# Nanobody substitutions against a rubrerythrin-domain protein

The target is the rubrerythrin diiron-binding domain-containing protein from Candidatus Woesearchaeota archaeon.

Target sequence: MKDITILKKVVAQELAAEKRYAEQVSMMCDGEVKEILAELKDEENRHKRECTVILKASDSKFNSDEFDKLIDMELNTLLCSSLPEMISFIELDIEREMEAAKLYEGYAEELHDEKLSNMLTNFMEDEKDHVEKLHAVLNKLKG

Starting nanobody, numbered sequentially rather than by an antibody scheme: DVQLVESGGGLVQPGGSLRLSCAASESIADVIYMAWYRQGPGEQRELVAVIDDGGITKYADSVKGRFTISRDNAKNMVYLLMSNLRPEDTAVYYCNRLRSDPWGQGTQVTVSS

Modelled complex:
């Protein structure tokens, strides 16, 4: 019960993150930055799906409809974000990724199931890798 | 189409405060980014503040520490609390999603001694 409650919180976090990256991709005209954001969106989607599979198997009352929806990215951007807007996206992302890494570390300590704890530790490490990629993007935009 | 109506501007002395409001015609609960921009005389429109769907904020360096953006999704409102106002804050202020979509009329803020 506690482990399922934590997983529900994680899948909601991952859905929100996937939506944020998808929105940013739709507003981005720099091809290299757009590609990186799309990769991050796909990694959050993977985290979301890993949690959704477990929740479907573990909780017969879990409604997965919202989490099963495809979140589209618009790759042909018509209205480009300005440099200050892009910097704001990336700075917000760094804060969100750092917050997620800290949150998942705490959840991994609370989980009873060792396999789930390991999964969240891996998610935490992925979020730290995202922070590094985002700092590289930020340096490129400011440089 | 979502309409955004800005209000709360006016004439204020340096050091004063104003609270700007942005009323949305439709729900903003699913809108990830809301922002305030401003455009001074003869200047380009510039980003002032951003707030995301979870409440994390970012500010332009020129207003950091003096302005606070907030949102009330239940009321479909976005706010900009401006304090310690300076003459260089004089501008028409606009709210928008963090995109270059149709702009409202804005609300004039004039800071003069």
């Amino acid at each position: 019960m506690k482990d399922i409650t934590i997983l529900k919180k994680v899948v909601a976090q991952e859905l929100a993150a996937e939506k944020r990256y998808a929105e940013q991709v739709s507003m981005m005209c720099d091809g290299e930055v757009k590609e990186i954001l799309a990769e991050l969106k796909d990694e959050e989607n993977r985290h979301k799906r890993e949690c959704t599979v477990i929740l479907k198997a573990s909780d017969s009352k879990f409604n997965s409809d919202e989490f099963d929806k495809l979140i589209d990215m618009e790759l042909n951007t018509l209205l480009c974000s300005s440099l200050p807007e892009m910097i704001s996206f990336i700075e917000l992302d760094i804060e969100r990724e750092m917050e997620a890494a800290k949150l998942y570390e705490g959840y991994a300590e609370e989980l009873h199931d060792e396999k789930l704890s390991n999964m969240l530790t891996n998610f935490m490490e992925d979020e730290k890798d995202h922070v590094e990629k985002l700092h590289a993007v930020l340096n490129k935009l400011k440089g | 189409d979502v309409q955004l109506v800005e209000s709360g501007g006016g004439l204020v002395q340096p050091g004063g405060s104003l609270r700007l409001s942005c009323a949305a015609s439709e729900s903003i609960a699913d809108v990830i980014y809301m922002a305030w921009y401003r455009q001074g005389p003869g200047e380009q429109r510039e980003l002032v503040a951003v707030i995301d769907d979870g409440g994390i904020t970012k500010y332009a360096d020129s207003v950091k520490g003096r302005f606070t953006i907030s949102r009330d999704n239940a009321k479909n409102m976005v706010y900009l609390l401006m304090s310690n106002l300076r003459p260089e804050d004089t501008a028409v202020y606009y709210c928008n999603r963090l995109r270059s979509d149709p702009w409202g009329q804005g609300t004039q803020v004039t800071v003069s001694s």

All structures and binding outcomes here are computed predictions, not measurements.

## 1. Y33V

What does Y33V, in the binder's CDR1, do to predicted binding?

Result: Computed binding goes down sharply, and the starting design remains the parent sequence. Tyr33 lies against target Glu23, Phe89 and Leu92 and hydrogen-bonds to Gln24. The mutant has no reliable pose, plausibly because valine lacks both the reach of the ring and its hydroxyl.

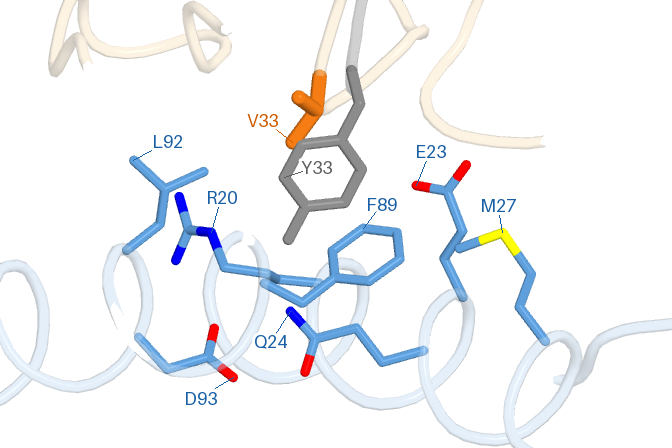
Y33V with target Glu23, Gln24, Phe89 and Leu92, showing the old side chain in gray, the new in orange and target residues in blue. These views use one predicted model apiece and draw its polar contacts as dashes; some don't hold up in repeat predictions, and the text doesn't count them.

## 2. I56E

How does the binder fare with I56E in CDR2?

Result: It is a better predicted binder and becomes the parent sequence. Ile56 touches target Leu92, Glu95 and Arg96, whereas glutamate rests against Arg96 and sits near the like charges of Glu95 and Glu99. A polar residue may suit this charged helix, but the contacts do not explain the gain.

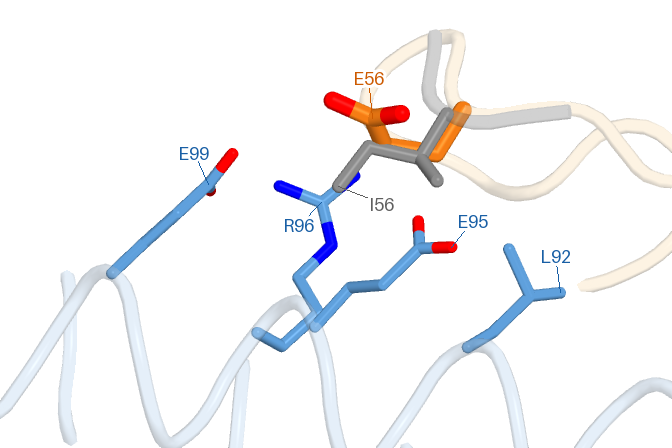
I56E with target Leu92, Glu95, Arg96 and Glu99.

## 3. D52N and G54T

What follows from pairing D52N and G54T in CDR2?

Result: The predicted effect is strongly negative, and neither is kept. In the parent sequence, Asp52 forms a salt bridge with target Arg96, while Gly54 grazes target Arg20 and Arg96. The mutant cannot be placed with confidence. Either the lost charge or the added bulk in the loop could be responsible.

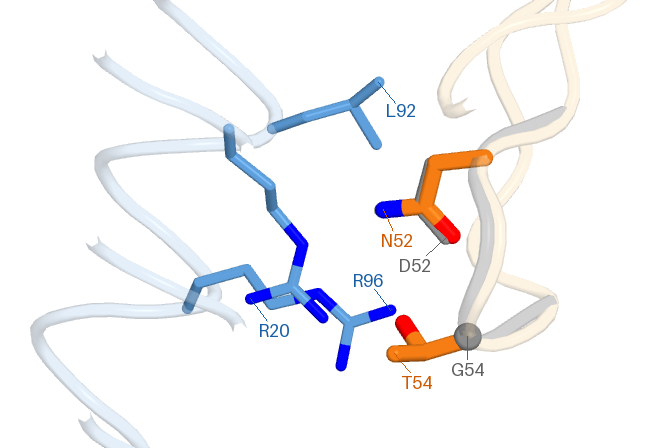
D52N and G54T overlaid on the parent pose, with target Arg20, Leu92 and Arg96.

## 4. D53G and R99N

What happens when D53G in CDR2 accompanies R99N in CDR3?

Result: This mutant is a much poorer predicted binder. Two salt bridges disappear, from binder Asp53 to target Arg20 and from binder Arg99 to target Glu23. Asn99 instead meets the target's Leu79–Ser81 loop, hydrogen-bonding to its backbone, and binder Tyr33 shifts from target Glu23 to Arg20. The new contacts apparently fail to offset the losses.

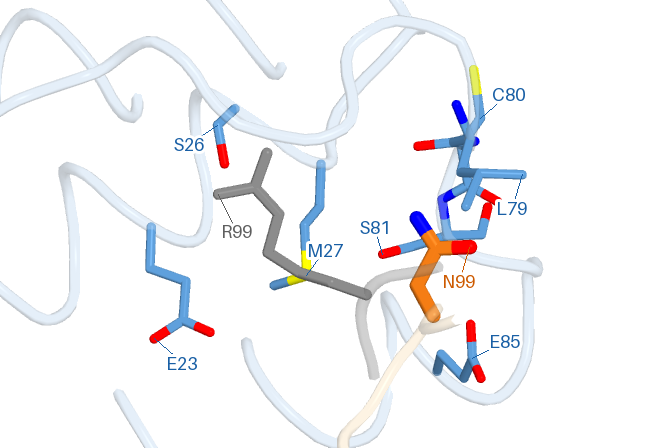
R99N with target Glu23, Met27, Leu79, Cys80 and Ser81.

## 5. G54A and L98F

How do G54A in CDR2 and L98F in CDR3 affect the prediction?

Result: Computed binding goes down. Phe98 keeps leucine's contacts with target Met27 and Glu85 and adds Phe89, while Ala54 only brushes target Arg20. Binder Tyr33 loses its contact with target Glu23. The larger ring may disturb nearby packing, though the alanine could also be at fault.

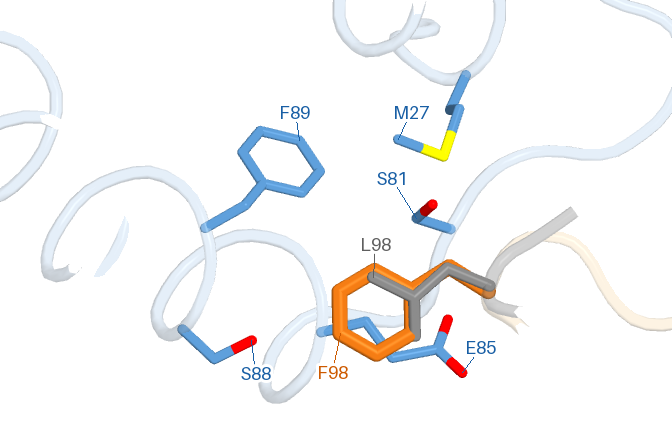
L98F with target Met27, Glu85 and Phe89.

## 6. Y33H and G54H

What comes of placing histidines in CDR1 and CDR2 through Y33H and G54H?

Result: Predicted binding falls steeply, and no dependable pose emerges. Histidine is aromatic but smaller and more polar than tyrosine, so it may cover target Met27, Phe89 and Leu92 poorly and fall short of Gln24. Its effect cannot be separated from that of replacing the binder's flexible Gly54.

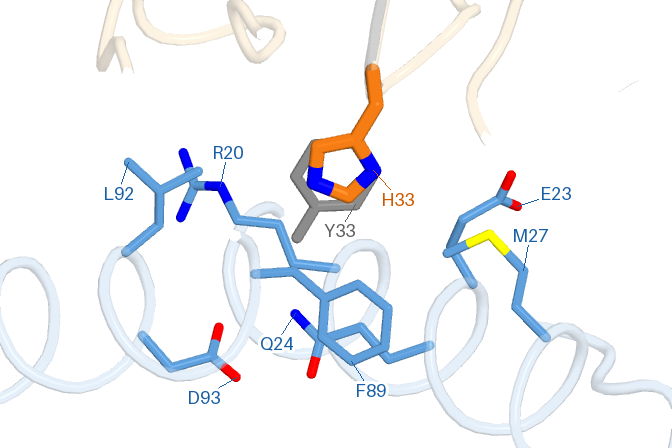
Y33H overlaid on the parent pose, with target Gln24, Met27, Phe89 and Leu92.

## 7. Y33W and D52W

How does the binder respond to Y33W in CDR1 with D52W in CDR2?

Result: It is a far poorer predicted binder, with no trustworthy placement on the target. The substitutions remove the hydroxyl that bonds to target Gln24 and the carboxylate that pairs with target Arg96. Two bulky indole rings may also be more than this helical surface can accommodate.

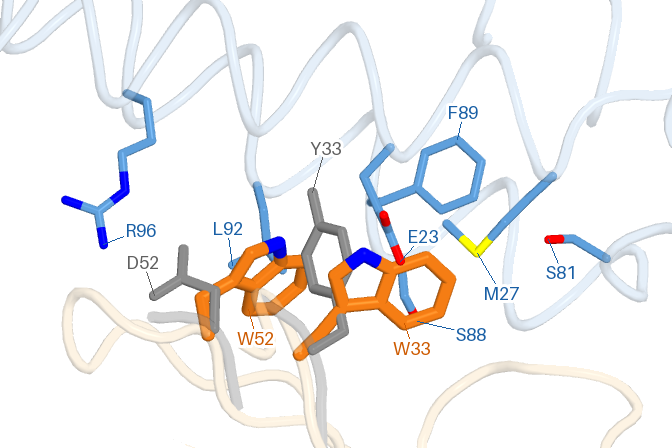
Y33W and D52W overlaid on the parent pose, with target Glu23, Phe89, Leu92 and Arg96.

## 8. D101N

What is the effect of D101N in CDR3?

Result: Computed binding is essentially unchanged, so the parent sequence still carries only I56E. Neither aspartate nor asparagine makes lasting contact with the target from this position. Binder Arg97 gains a salt bridge to target Glu23, but with no evident benefit.

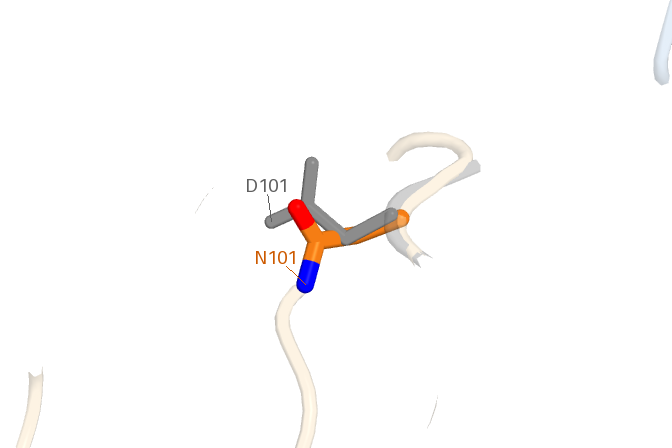
D101N, with no target residue near enough to draw.

## 9. E56K and D101N

What happens when E56K in CDR2 is combined with D101N?

Result: The predicted effect is positive, and both substitutions enter the parent sequence. Lys56 lies along target Glu95 and Arg96 and forms a salt bridge with Glu99, replacing a like-charge encounter with an attraction. Binder Lys58 also gains a salt bridge to target Glu91. Asn101 still makes no lasting contact and is neutral alone, so the lysine probably accounts for the gain.

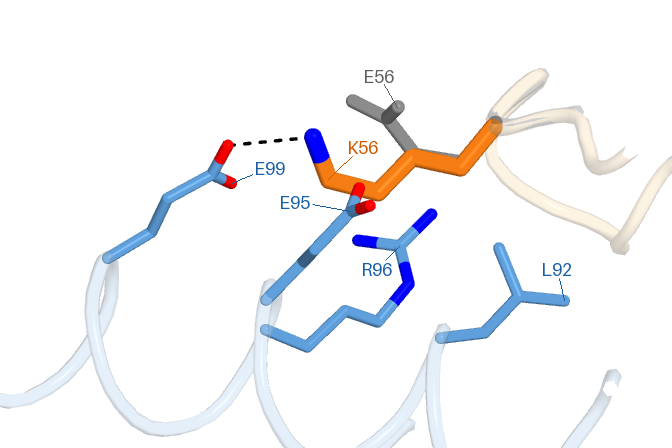
E56K with target Glu95, Arg96 and Glu99.

## 10. D52E and D53P

How do the adjacent CDR2 substitutions D52E and D53P fare?

Result: Computed binding drops heavily, leaving the pose uncertain. The two aspartates of the parent sequence pair with target Arg96 and Arg20. Glutamate keeps the charge but carries it farther out, while proline removes a charge and constrains the backbone. Either could spoil the pairing.

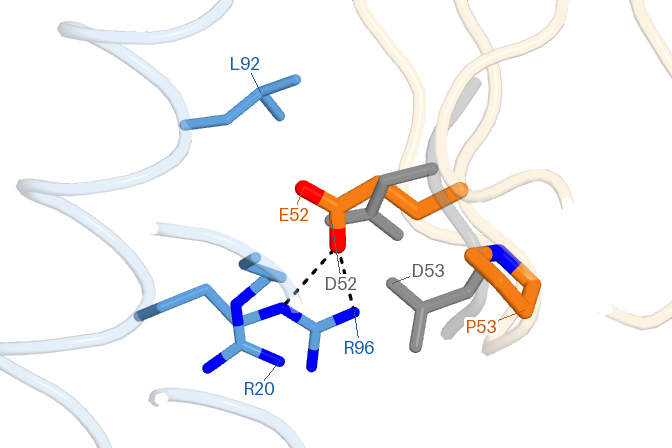
D52E and D53P with target Arg20, Leu92 and Arg96.

## 11. V50Y and T57M

What do V50Y and T57M, both in CDR2, do together?

Result: They give a much poorer predicted binder. Val50 only skims the target, whereas Tyr50 hydrogen-bonds to target Ser88 and presses against Phe89 and Leu92. Met57 has no stable contact. Meanwhile, binder Tyr37, Leu47 and Lys58 lose packing against target Glu85, Pro84 and Glu91, respectively, suggesting that the added bulk displaces existing contacts.

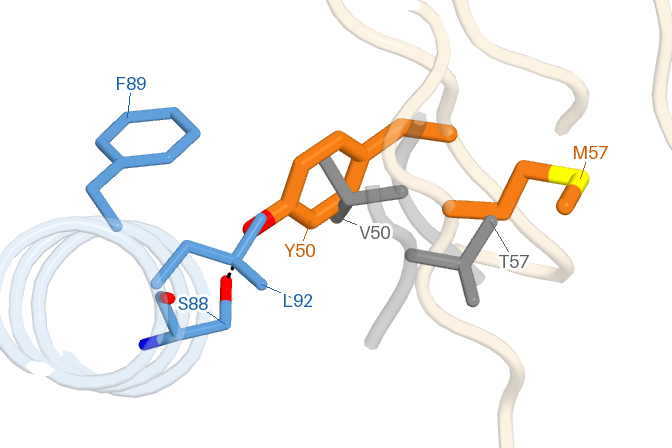
V50Y and T57M with target Ser88, Phe89 and Leu92.

## 12. Y33F and R99T

What is predicted for Y33F in CDR1 with R99T in CDR3?

Result: The predicted effect is large and negative, and no reliable complex is modelled. Phenylalanine retains the ring but cannot hydrogen-bond to target Gln24. Threonine cannot reproduce the salt bridge from binder Arg99 to target Glu23. The missing hydroxyl may matter, but this pair does not isolate it.

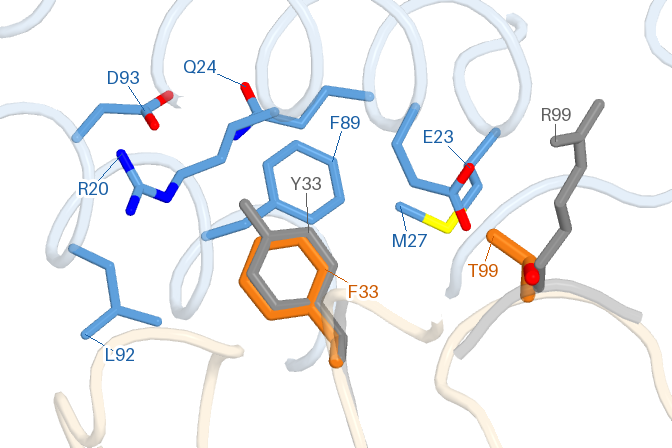
Y33F and R99T overlaid on the parent pose, with target Glu23, Gln24, Met27 and Phe89.

## 13. D53A

How does D53A alone, in CDR2, change the prediction?

Result: Computed binding goes far down, and the mutant has no convincing pose. Alanine removes the carboxylate that pairs with target Arg20. As the only substitution, it points to the importance of binder Asp53, consistent with the losses in mutants carrying glycine or proline there.

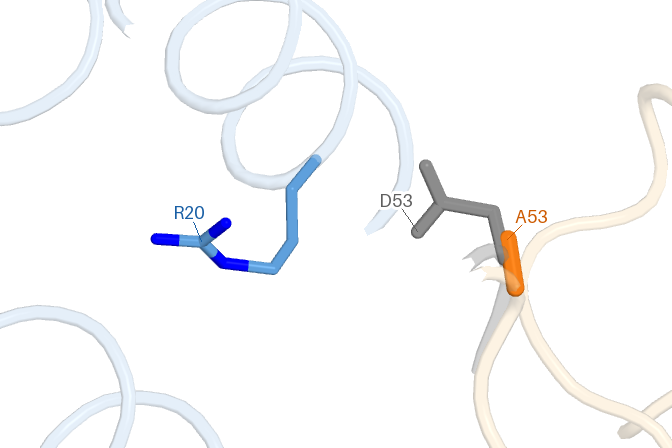
D53A with target Arg20.

## 14. K56Y and K58S

What follows when K56Y and K58S replace two CDR2 lysines?

Result: The predicted effect is about neutral, and the parent sequence keeps its lysines. Salt bridges to target Glu91, Glu95 and Glu99 vanish, but Tyr56 still lies against target Glu95 and Arg96, and Ser58 hydrogen-bonds to target Ser88 and Glu91. Binder Asp53 gains a salt bridge to target Arg96, and binder Leu98 reaches target Phe89. These gains may balance the losses.

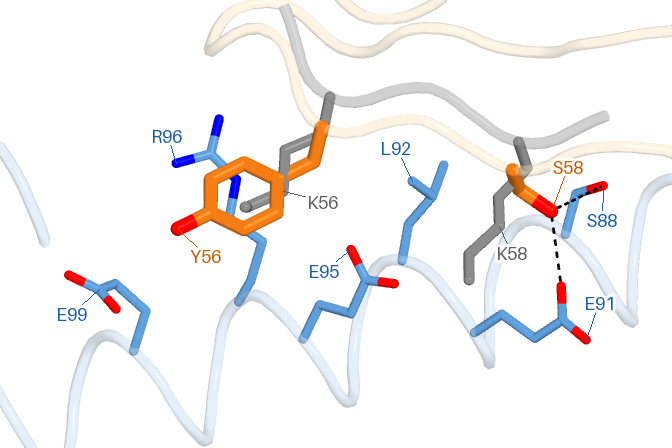
K56Y and K58S with target Ser88, Glu91, Glu95, Arg96 and Glu99.

## 15. L98P and R99L

How do the adjacent CDR3 substitutions L98P and R99L fare?

Result: Computed binding goes up, and both join the parent sequence. Pro98 contacts target Phe89 in place of Met27 and Glu85. Leu99 gives up arginine's polar bonds to target Glu23 and Ser26, keeps Met27, and settles against Leu79, Cys80 and Ser81. Binder Ser100 loses target Leu79, while binder Lys58 gains target Ser88. Nonpolar packing seems to suit this patch, though neither substitution can be credited alone.

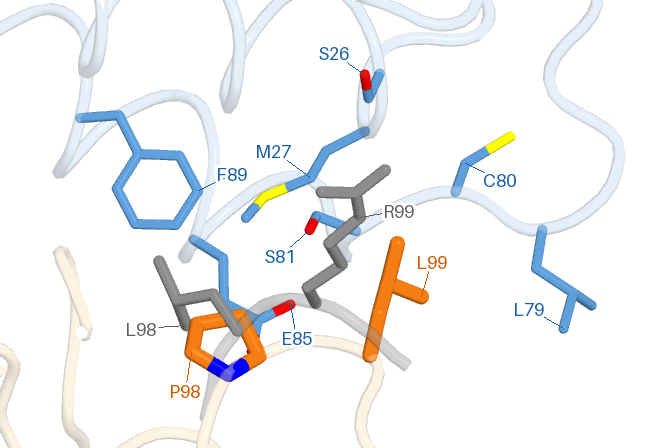
L98P and R99L with target Met27, Leu79, Cys80, Ser81 and Phe89.

## 16. D52I and P98M

What happens with D52I in CDR2 and P98M in CDR3?

Result: The mutant is a far poorer predicted binder whose position on the target is unresolved. Isoleucine cannot form the salt bridge to target Arg96, and flexible methionine replaces the rigid proline beside target Phe89. Every mutant replacing binder Asp52 fares badly, although each carries a second substitution.

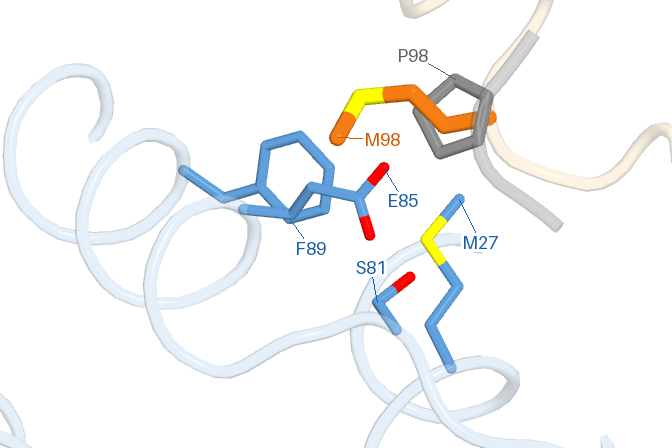
P98M overlaid on the parent pose, with target Met27, Glu85 and Phe89.

## 17. K56F and P98L

What results from K56F in CDR2 with the CDR3 reversion P98L?

Result: The predicted effect is strongly negative. Phe56 touches target Glu95, Arg96 and Glu99 but offers no charge to pair with them. Leu98 returns to target Met27 and Glu85, leaving Phe89. Binder Arg97 also loses its salt bridge to target Glu23, so changes in both loops may contribute.

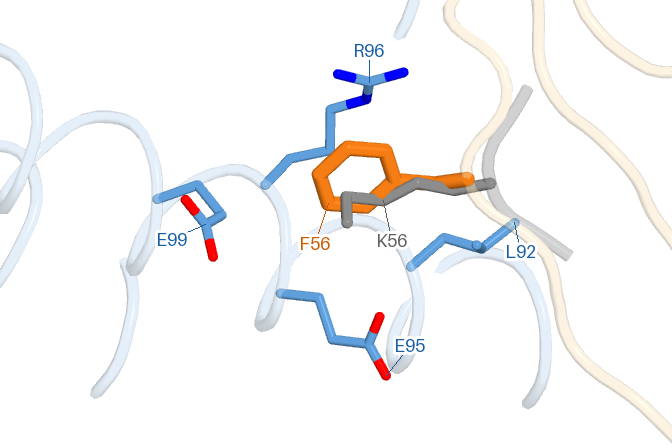
K56F with target Glu95, Arg96 and Glu99.

## 18. K56P

What does K56P in CDR2 do by itself?

Result: Computed binding declines sharply, and lysine stays. Proline retains contact with target Arg96 but loses Glu95 and the salt bridge to Glu99. Since mutant 14 does without that bridge, proline's short reach or backbone constraint may add to the cost.

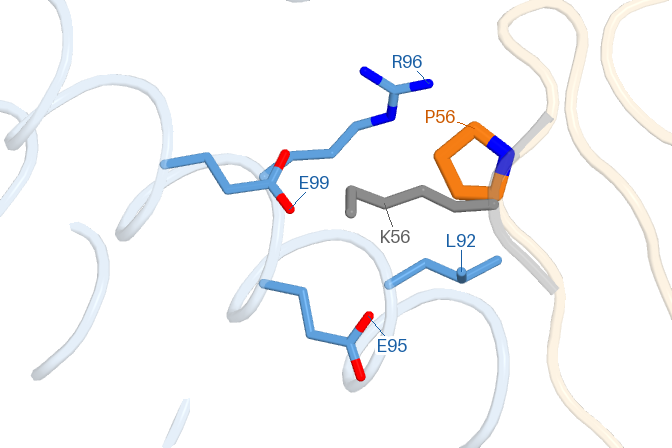
K56P with target Glu95, Arg96 and Glu99.

## What the predictions favor

The best design comes from mutant 15. It carries I56K, L98P, R99L and D101N relative to the start and is a far better predicted binder, with a confidently modelled interface.

Final sequence: DVQLVESGGGLVQPGGSLRLSCAASESIADVIYMAWYRQGPGEQRELVAVIDDGGKTKYADSVKGRFTISRDNAKNMVYLLMSNLRPEDTAVYYCNRPLSNPWGQGTQVTVSS

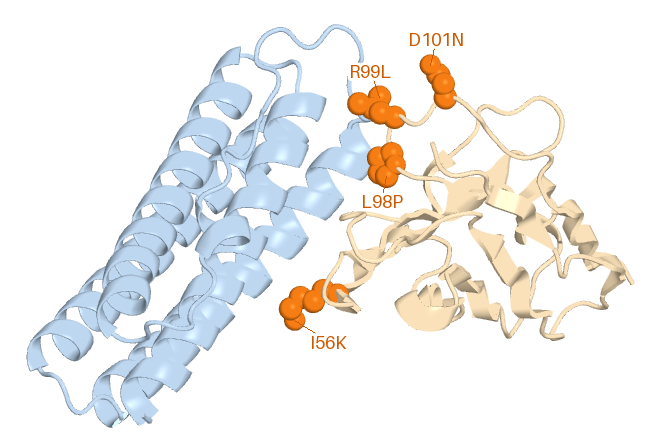
The final complex, with the target pale blue, the binder pale orange and side chains that differ from the start as orange spheres.

The predictions favor a binder with Tyr33, whose ring meets target Met27 and Phe89 while it hydrogen-bonds to Gln24, and with Asp52 and Asp53 facing target Arg96 and Arg20. Single substitutions support Tyr33 and Asp53, while the case for Asp52 rests on pairs. Binder framework residues Tyr37 and Leu47 add contacts around target Glu85.

Along the target's acidic stretch from Glu91 to Glu99, lysines at binder positions 56 and 58 are favored, although tyrosine and serine together do about as well. In CDR3, the preferred pair is Pro98 and Leu99, offering nonpolar surface to target Phe89, Met27 and the Leu79–Ser81 loop.

The predictions argue against replacing binder Tyr33 or either interface aspartate, and against proline at position 56. More tentatively, they disfavor extra bulk at positions 50, 54 and 98, even where a larger side chain makes new contacts.